# Nanobody mutants against a rhodanese domain

The target is a rhodanese domain-containing protein from an Acidobacteriota bacterium.

Target sequence: MPEIRQLSASEAAALIESDPTIERVDVRTEQEREIAAIAGFRLLDRKYHDQLRLLDRDTPIVFQCHHGIRSQHAAEYFRQQGFTTLYNLHGGIDAWSLVVDPSVPRY

Starting nanobody, numbered sequentially along the chain: QVQLVESGGGLVQAGGSLRLSCTASGRTSSIYGMAWFRQAPGKEREFLATVRWSSGRTYYMDSVKGRFTISRDKGKNTVYLQMDSLKPEDTAVYYCTALDRTNPVGPYWGQGTQVTVSS

This is the structural model for those sequences.
Amino acid sequence: MPEIRQLSASEAAALIESDPTIERVDVRTEQEREIAAIAGFRLLDRKYHDQLRLLDRDTPIVFQCHHGIRSQHAAEYFRQQGFTTLYNLHGGIDAWSLVVDPSVPRY
Amino acid sequence: QVQLVESGGGLVQAGGSLRLSCTASGRTSSIYGMAWFRQAPGKEREFLATVRWSSGRTYYMDSVKGRFTISRDKGKNTVYLQMDSLKPEDTAVYYCTALDRTNPVGPYWGQGTQVTVSS
């Protein structure tokens, strides 16, 4: 069973730089996204969920929420769907704001 | 560890073609893709193209789409970059990378191969 790898904010930034085509999935709510968002992450709405299900199973995906909990659960769901290259942003957008991009508001 | 050896660079006239190769060796079982980057003097490293190792699916930056073709040979652990219709602005050191699902902190880089396009 493929492992879901935990990424620090610094590691996530490095991974995205190394593979700019990685799928970047925001599993928060629309309301949370209005407050703050990481550039390049897309809200997991129904349309995006349907698009993701059609991708090759080796597609790398990073999941992001506020603190890393909801996104871990989303990653587990996609693992059950057969995806093999899954990452969770440990500490979520909160850690990203502190470590990678201070212009991203905390809340 | 993964070792990467790039080859195929050289001097070519504008409008010409080159084919770059990059062979990965070492612990390659968790590689999910390979990619090409380039770096011109005084510029930041630029992503160009990637190929997913299992599916063969490819992705390109707009600046090279239609002119460059990435491909792979899984049996040889080798990725290629076919570069056609070369322009002077394509002059750079070209690097390949191996994208390893278990090592997200950084890709492995070789020393690169120089491509110089003269007018």
């Amino acid at each position: 069973m493929p492992e879901i790898r935990q990424l620090s904010a610094s590691e996530a930034a490095a991974l995205i730089e190394s593979d700019p085509t990685i799928e970047r999935v925001d599993v928060r709510t629309e309301q949370e996204r209005e407050i703050a968002a990481i550039a390049g992450f897309r809200l997991l709405d129904r349309k995006y969920h349907d698009q993701l299900r059609l991708l090759d199973r080796d597609t790398p995906i990073v999941f992001q929420c506020h603190h890393g909990i909801r996104s871990q659960h989303a990653a587990e769901y996609f693992r059950q769907q057969g995806f093999t290259t899954l990452y969770n942003l440990h500490g979520g957008i909160d850690a990203w704001s502190l470590v990678v991009d201070p212009s991203v508001p905390r809340y | 560890q993964v070792q990467l050896v790039e080859s195929g660079g050289g001097l070519v006239q504008a409008g010409g073609s080159l084919r770059l190769s990059c062979t990965a060796s070492g612990r390659t079982s968790s590689i999910y893709g390979m990619a090409w980057f380039r770096q011109a003097p005084g510029k930041e490293r630029e992503f160009l193209a990637t190929v997913r190792w299992s599916s063969g699916r490819t992705y390109y930056m707009d600046s090279v789409k239609g002119r460059f073709t990435i491909s792979r040979d899984k049996g040889k652990n080798t990725v290629y970059l076919q570069m056609d219709s070369l322009k002077p602005e394509d002059t750079a050191v070209y690097y390949c990378t191996a994208l390893d699902r278990t090592n997200p902190v950084g890709p492995y880089w070789g020393q690169g191969t120089q491509v110089t396009v003269s007018s």

All structures and binding effects here come from computation rather than measurement.

## Mutant 1

The starting nanobody, the first reference, takes serine 55 to phenylalanine (CDR2) and proline 107 to threonine (CDR3). Ser55 hydrogen-bonds to target Asp56 and, through backbone, Asp58; Pro107 rests on target Ser18.

Predicted affinity rises, and this mutant becomes the reference. Phe55 lies against both aspartates, while Thr107 adds a hydrogen bond to Ser18. Either the broader surface or the new bond could be responsible.

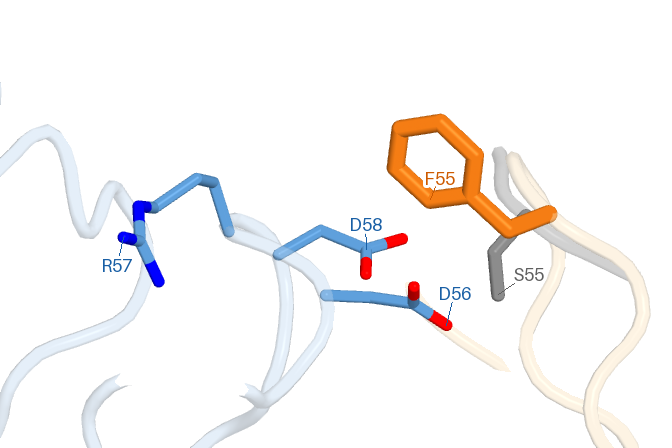
Serine 55 to phenylalanine near target Asp56 and Asp58, with the old side chain gray, the new one orange and target residues blue. The close-ups each come from a single predicted structure, whose polar contacts are dashed; the text follows the consensus of the predictions, so the two can differ.

## Mutant 2

The mutations are tyrosine 32 to isoleucine (CDR1) and serine 54 to lysine (CDR2). Tyr32 hydrogen-bonds to target Asp19 and contacts Pro60 and Thr85; Ser54 grazes target Asp58.

The result is a predicted loss. Ile32 drops the Asp19 bond, Lys54 forms no salt bridge, and nanobody Arg101 loses backbone bonds to target Arg5 and Tyr87. The damage may be partly indirect.

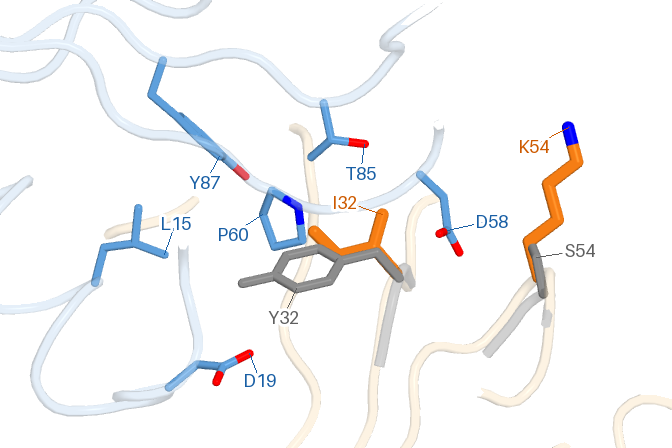
Tyrosine 32 to isoleucine and serine 54 to lysine, with target Asp19, Asp58 and Pro60.

## Mutant 3

In CDR2, arginine 52 changes to histidine. Arg52 forms a salt bridge with target Asp19, hydrogen-bonds to Thr21 and leans on Pro60.

Predicted affinity falls sharply, and no reliable binding arrangement emerges. Histidine, shorter and mostly uncharged, probably cannot serve all three partners.

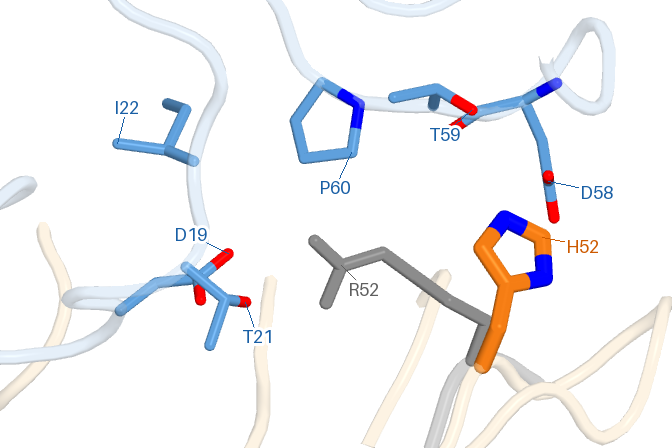
Arginine 52 to histidine, overlaid on the reference pose near target Asp19, Thr21 and Pro60.

## Mutant 4

This mutant pairs threonine 50 to tyrosine (CDR2) with proline 104 to glutamine (CDR3). Thr50 touches target Thr21; Pro104 sits against target Leu7, Leu15 and Tyr87.

It ranks far worse, with its placement uncertain. Tyrosine may crowd Thr21, or polar glutamine may suit the hydrophobic patch poorly.

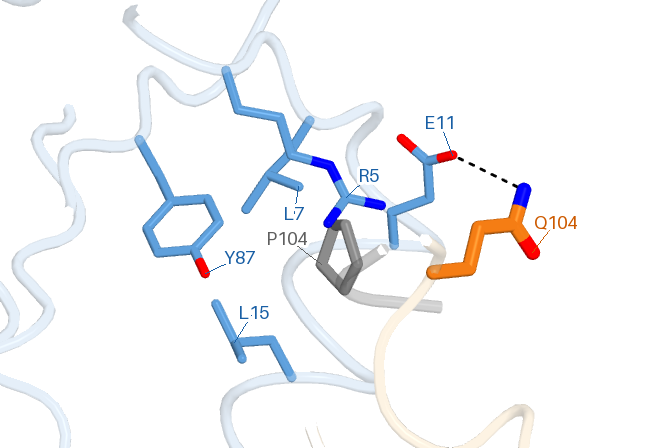
Proline 104 to glutamine near target Leu7, Leu15 and Tyr87.

## Mutant 5

Arginine 52 to lysine comes with proline 104 to glycine. Arg52 holds target Asp19 and Thr21, and Pro104 covers the patch around target Leu7.

A weaker binder is expected. The nanobody docks differently: Lys52 pairs with target Asp56, and Gly104 makes no lasting contact. Positive charge alone may not replace arginine's branched hydrogen bonding, though glycine could also loosen CDR3.

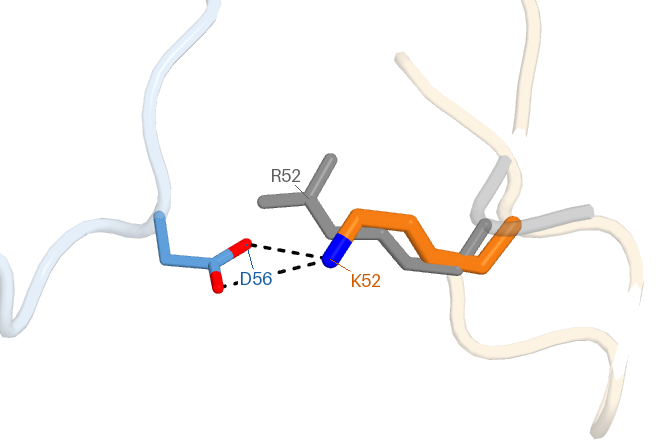
Arginine 52 to lysine near target Asp56, with the old nanobody overlaid on the new pose.

## Mutant 6

Here the mutations are tyrosine 32 to phenylalanine and leucine 99 to phenylalanine (CDR3). Tyr32 bonds to target Asp19, while Leu99 lies on target Ser18 and Asp19.

The predicted loss is large. Phe32 cannot make that bond, Phe99 keeps leucine's partners, and nanobody Arg101 and Pro104 lose contacts with target Arg5 and Leu15, respectively. Two rings without hydroxyls may fit poorly beside the aspartate.

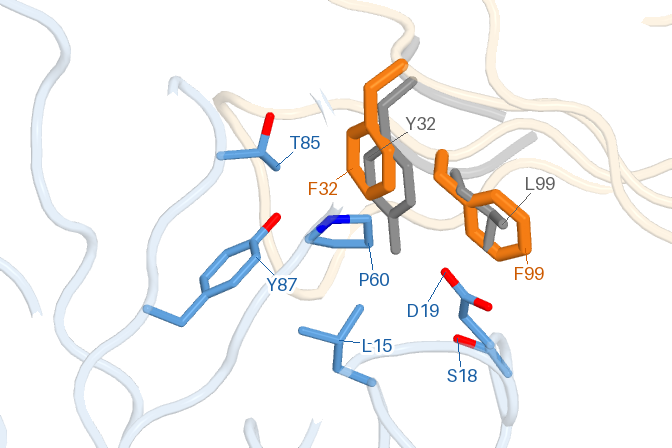
Tyrosine 32 and leucine 99 to phenylalanine, with target Ser18, Asp19 and Pro60.

## Mutant 7

Phenylalanine 55 to asparagine accompanies threonine 102 to glutamate (CDR3). Phe55 covers target Asp56 and Asp58; Thr102 touches target Arg5.

This mutant ranks much worse and has no dependable docked structure. Losing the ring's surface may matter, but no contacts are available to explain the result.

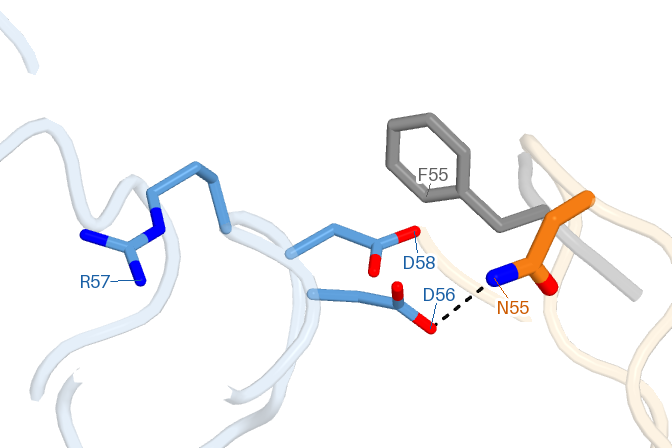
Phenylalanine 55 to asparagine near target Asp56 and Asp58.

## Mutant 8

The single mutation is leucine 99 to tyrosine. Leu99 rests against target Ser18 and Asp19, at the end of a helix.

A predicted gain makes this the reference. Tyr99 keeps both contacts and hydrogen-bonds to the Ser18 backbone, although nanobody Arg57 loses a salt bridge to target Asp56. Helix ends often expose backbone carbonyls, which plausibly suits a hydroxyl.

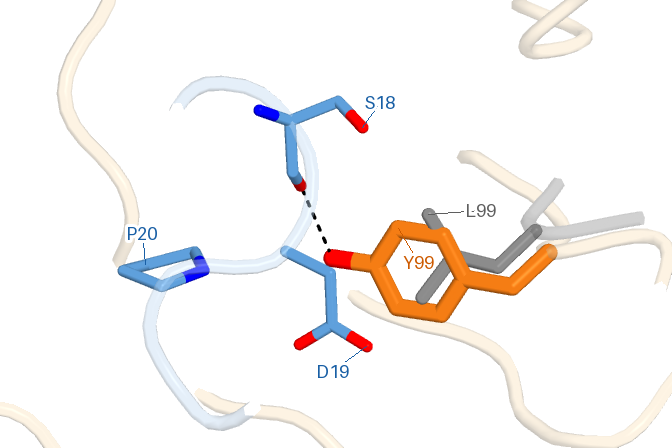
Leucine 99 to tyrosine near target Ser18, Asp19 and Pro20.

## Mutant 9

Proline 104 to valine alters the residue facing target Leu7, Leu15 and Tyr87.

Predicted affinity falls steeply, and the model finds no convincing pose. Since valine is also small and hydrophobic, proline's hold on the loop's shape is probably what is missed.

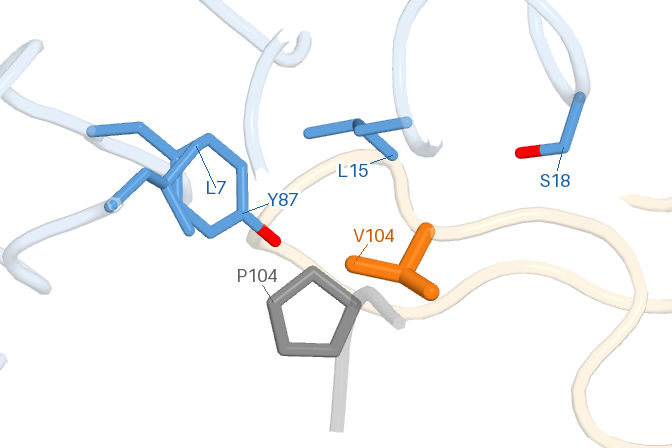
Proline 104 to valine, overlaid on the reference pose near target Leu7, Leu15 and Tyr87.

## Mutant 10

Tyrosine 32 to lysine is combined with threonine 50 to serine. Tyr32 contacts target Asp19, Pro60 and Thr85; Thr50 meets target Thr21.

A much weaker binder is expected, with docking unresolved. Lysine may sit badly beside Pro60, or threonine's methyl group may be needed against Thr21.

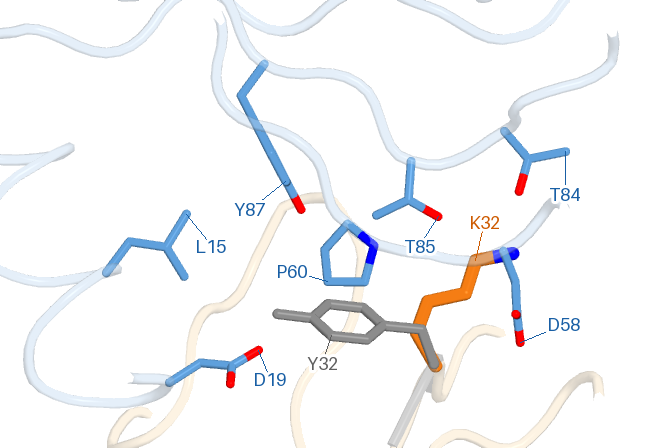
Tyrosine 32 to lysine, overlaid on the reference pose near target Asp19, Pro60 and Thr85.

## Mutant 11

The mutations are serine 54 to arginine and arginine 101 to methionine (CDR3). Ser54 hydrogen-bonds to target Asp58. Arg101 bonds to target Thr84 and Thr85 and, through backbone, Arg5 and Tyr87.

The ranking is far worse, and no trustworthy complex forms. Arginine may be too bulky at 54, and methionine lacks side-chain hydrogen-bond donors, but their effects cannot be separated.

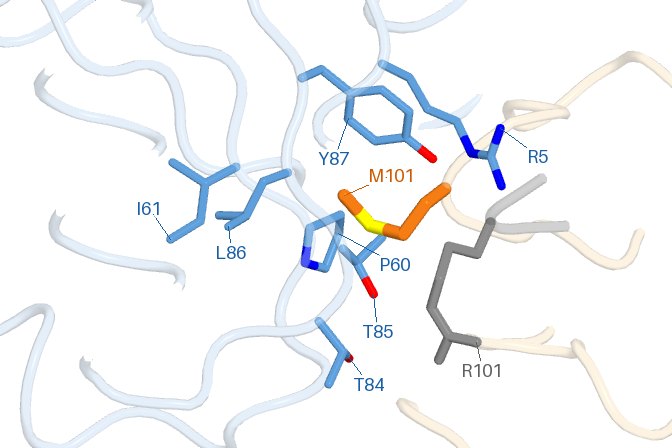
Arginine 101 to methionine, overlaid on the reference pose near target Arg5, Thr85 and Tyr87.

## Mutant 12

Arginine 52 to asparagine joins threonine 107 to arginine. Arg52 engages target Asp19, Thr21 and Pro60; Thr107 only brushes target Ser18.

A large predicted loss follows. Arg107 bonds to Ser18, but Asn52 reaches only target Asp58, and nanobody Phe47, Ser54 and Arg101 each lose a contact. The missing Asp19 salt bridge is a likely cause.

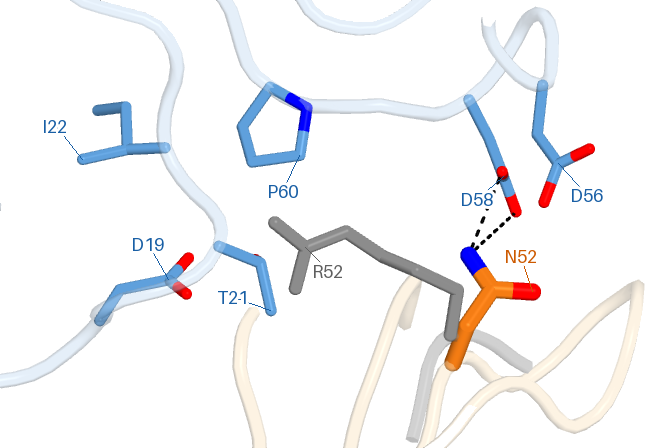
Arginine 52 to asparagine near target Asp19, Thr21 and Asp58.

## Mutant 13

This mutant carries threonine 50 to glutamate and phenylalanine 55 to histidine. The old residues touch target Thr21 and Asp56, respectively.

Predicted affinity falls a long way, leaving the pose in doubt. Glutamate may be repelled by nearby target Asp19; histidine's share is unknown.

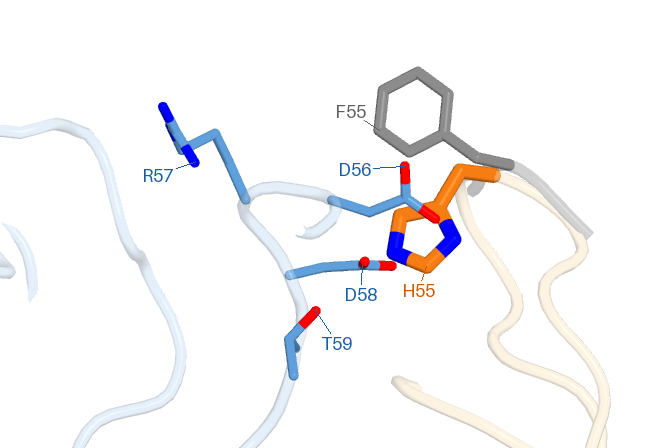
Phenylalanine 55 to histidine, overlaid on the reference pose near target Asp56 and Asp58.

## Mutant 14

Both mutations lie in CDR3: tyrosine 99 to lysine and arginine 101 to lysine. Tyr99 contacts target Ser18 and Asp19; Arg101 bonds to target Arg5, Thr84, Thr85 and Tyr87.

The mutant ranks worse. Lys99 bonds to Ser18 but leaves Asp19, while Lys101 keeps the backbone bonds and loses those to the threonines. Giving up the ring at 99 may explain part of this.

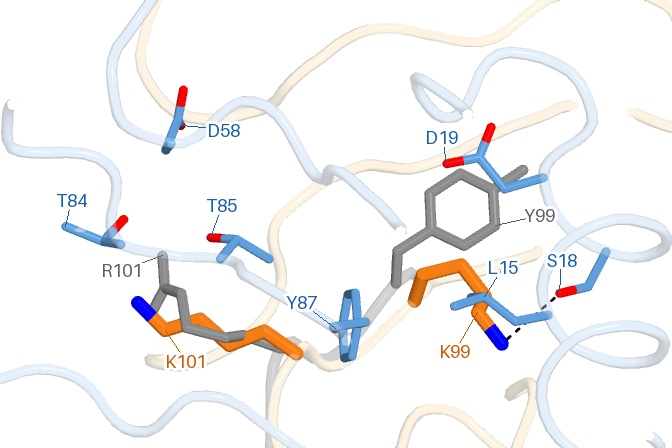
Tyrosine 99 and arginine 101 to lysine, with target Ser18, Asp19 and Thr85.

## Mutant 15

Phenylalanine 55 to asparagine and threonine 102 to glutamate return, now alongside Tyr99. Phe55 rests on target Asp56, and Thr102 on target Arg5.

The outcome is a predicted loss. Asn55 bonds to Asp56 and Glu102 forms a salt bridge with Arg5, yet nanobody Arg52 loses its bridge to target Asp19. New peripheral bonds apparently do not repay that central one.

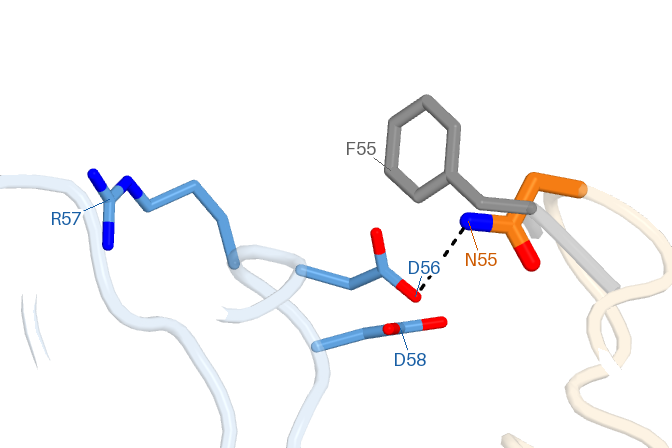
Phenylalanine 55 to asparagine beside target Asp56, Arg57 and Asp58.

## Mutant 16

Phenylalanine 55 to tyrosine adds a hydroxyl to the ring lying on target Asp56.

Predicted affinity is essentially unchanged, so the reference stays. Tyr55 touches Asp56 and Asp58, while nanobody Ser54 loses a bond to Asp58. The ring seems to matter more than its hydroxyl.

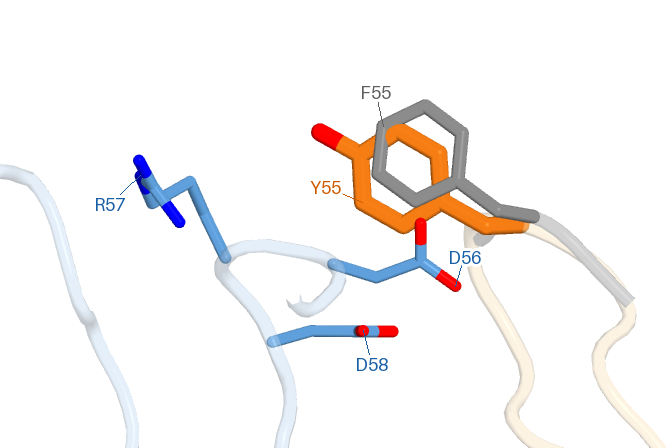
Phenylalanine 55 to tyrosine near target Asp56 and Asp58.

## Mutant 17

Tyrosine 32 to glycine is paired with arginine 101 to threonine. Tyr32 contacts target Asp19, Pro60 and Thr85; Arg101 bonds to target Arg5, Thr84, Thr85 and Tyr87.

This is expected to be a stronger binder and becomes the reference. Gly32 has no stable contact, and Thr101 keeps only the backbone bond to Arg5. The pose shifts: nanobody Arg45 forms a salt bridge with target Glu17 and Thr50 bonds to Asp19, while Ser54 and Tyr99 lose hydrogen bonds. Removing two bulky side chains may let the nanobody settle differently, though neither mutation can be credited alone.

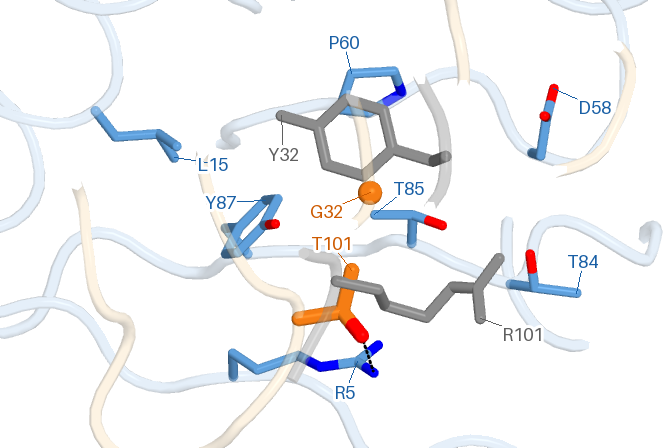
Tyrosine 32 to glycine and arginine 101 to threonine, with target Arg5, Pro60 and Thr85.

## The final design

Mutant 17 is the best overall, ranking far better than the start, with a confidently predicted interface. It carries Gly32, Phe55, Tyr99, Thr101 and Thr107.

Final sequence: QVQLVESGGGLVQAGGSLRLSCTASGRTSSIGGMAWFRQAPGKEREFLATVRWSFGRTYYMDSVKGRFTISRDKGKNTVYLQMDSLKPEDTAVYYCTAYDTTNPVGTYWGQGTQVTVSS

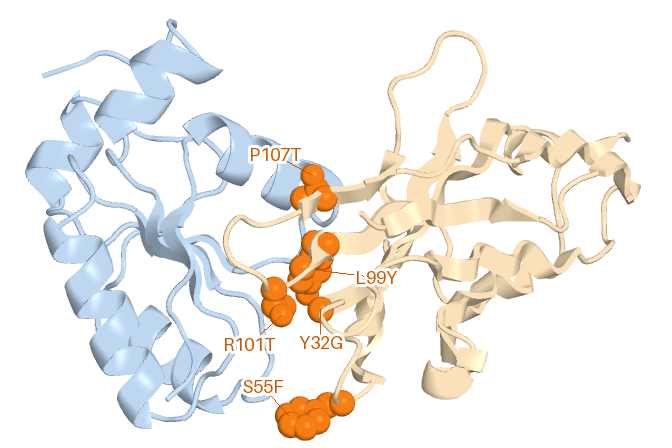
The final complex, with the target pale blue, the nanobody pale orange and side chains differing from the start as orange spheres.

## What the target wants

The predictions favor a nanobody anchored on target Asp19 and Thr21, with arginine at 52 and threonine at 50 engaging both. They favor an aromatic ring at 55 against target Asp56 and Asp58, and tyrosine at 99, which ends up among target Leu15, Asp19, Ile22 and Pro60. Proline at 104 appears worth keeping for loop shape, even without a final target contact.

Around this core, nanobody Phe47 covers target Pro20 and Thr21, Arg45 pairs with target Glu17, Thr107 meets the adjoining helix, and Val105 lies on target Leu7 and Tyr87. Small residues at 32 and 101 are favored together; the other replacements there all occur in mutants with predicted losses.

The predictions argue against replacing Arg52 or Pro104 and, from paired mutations only, against changing Thr50 or placing long basic side chains at 54. They also discourage adding peripheral charge pairs at the expense of the Asp19 salt bridge.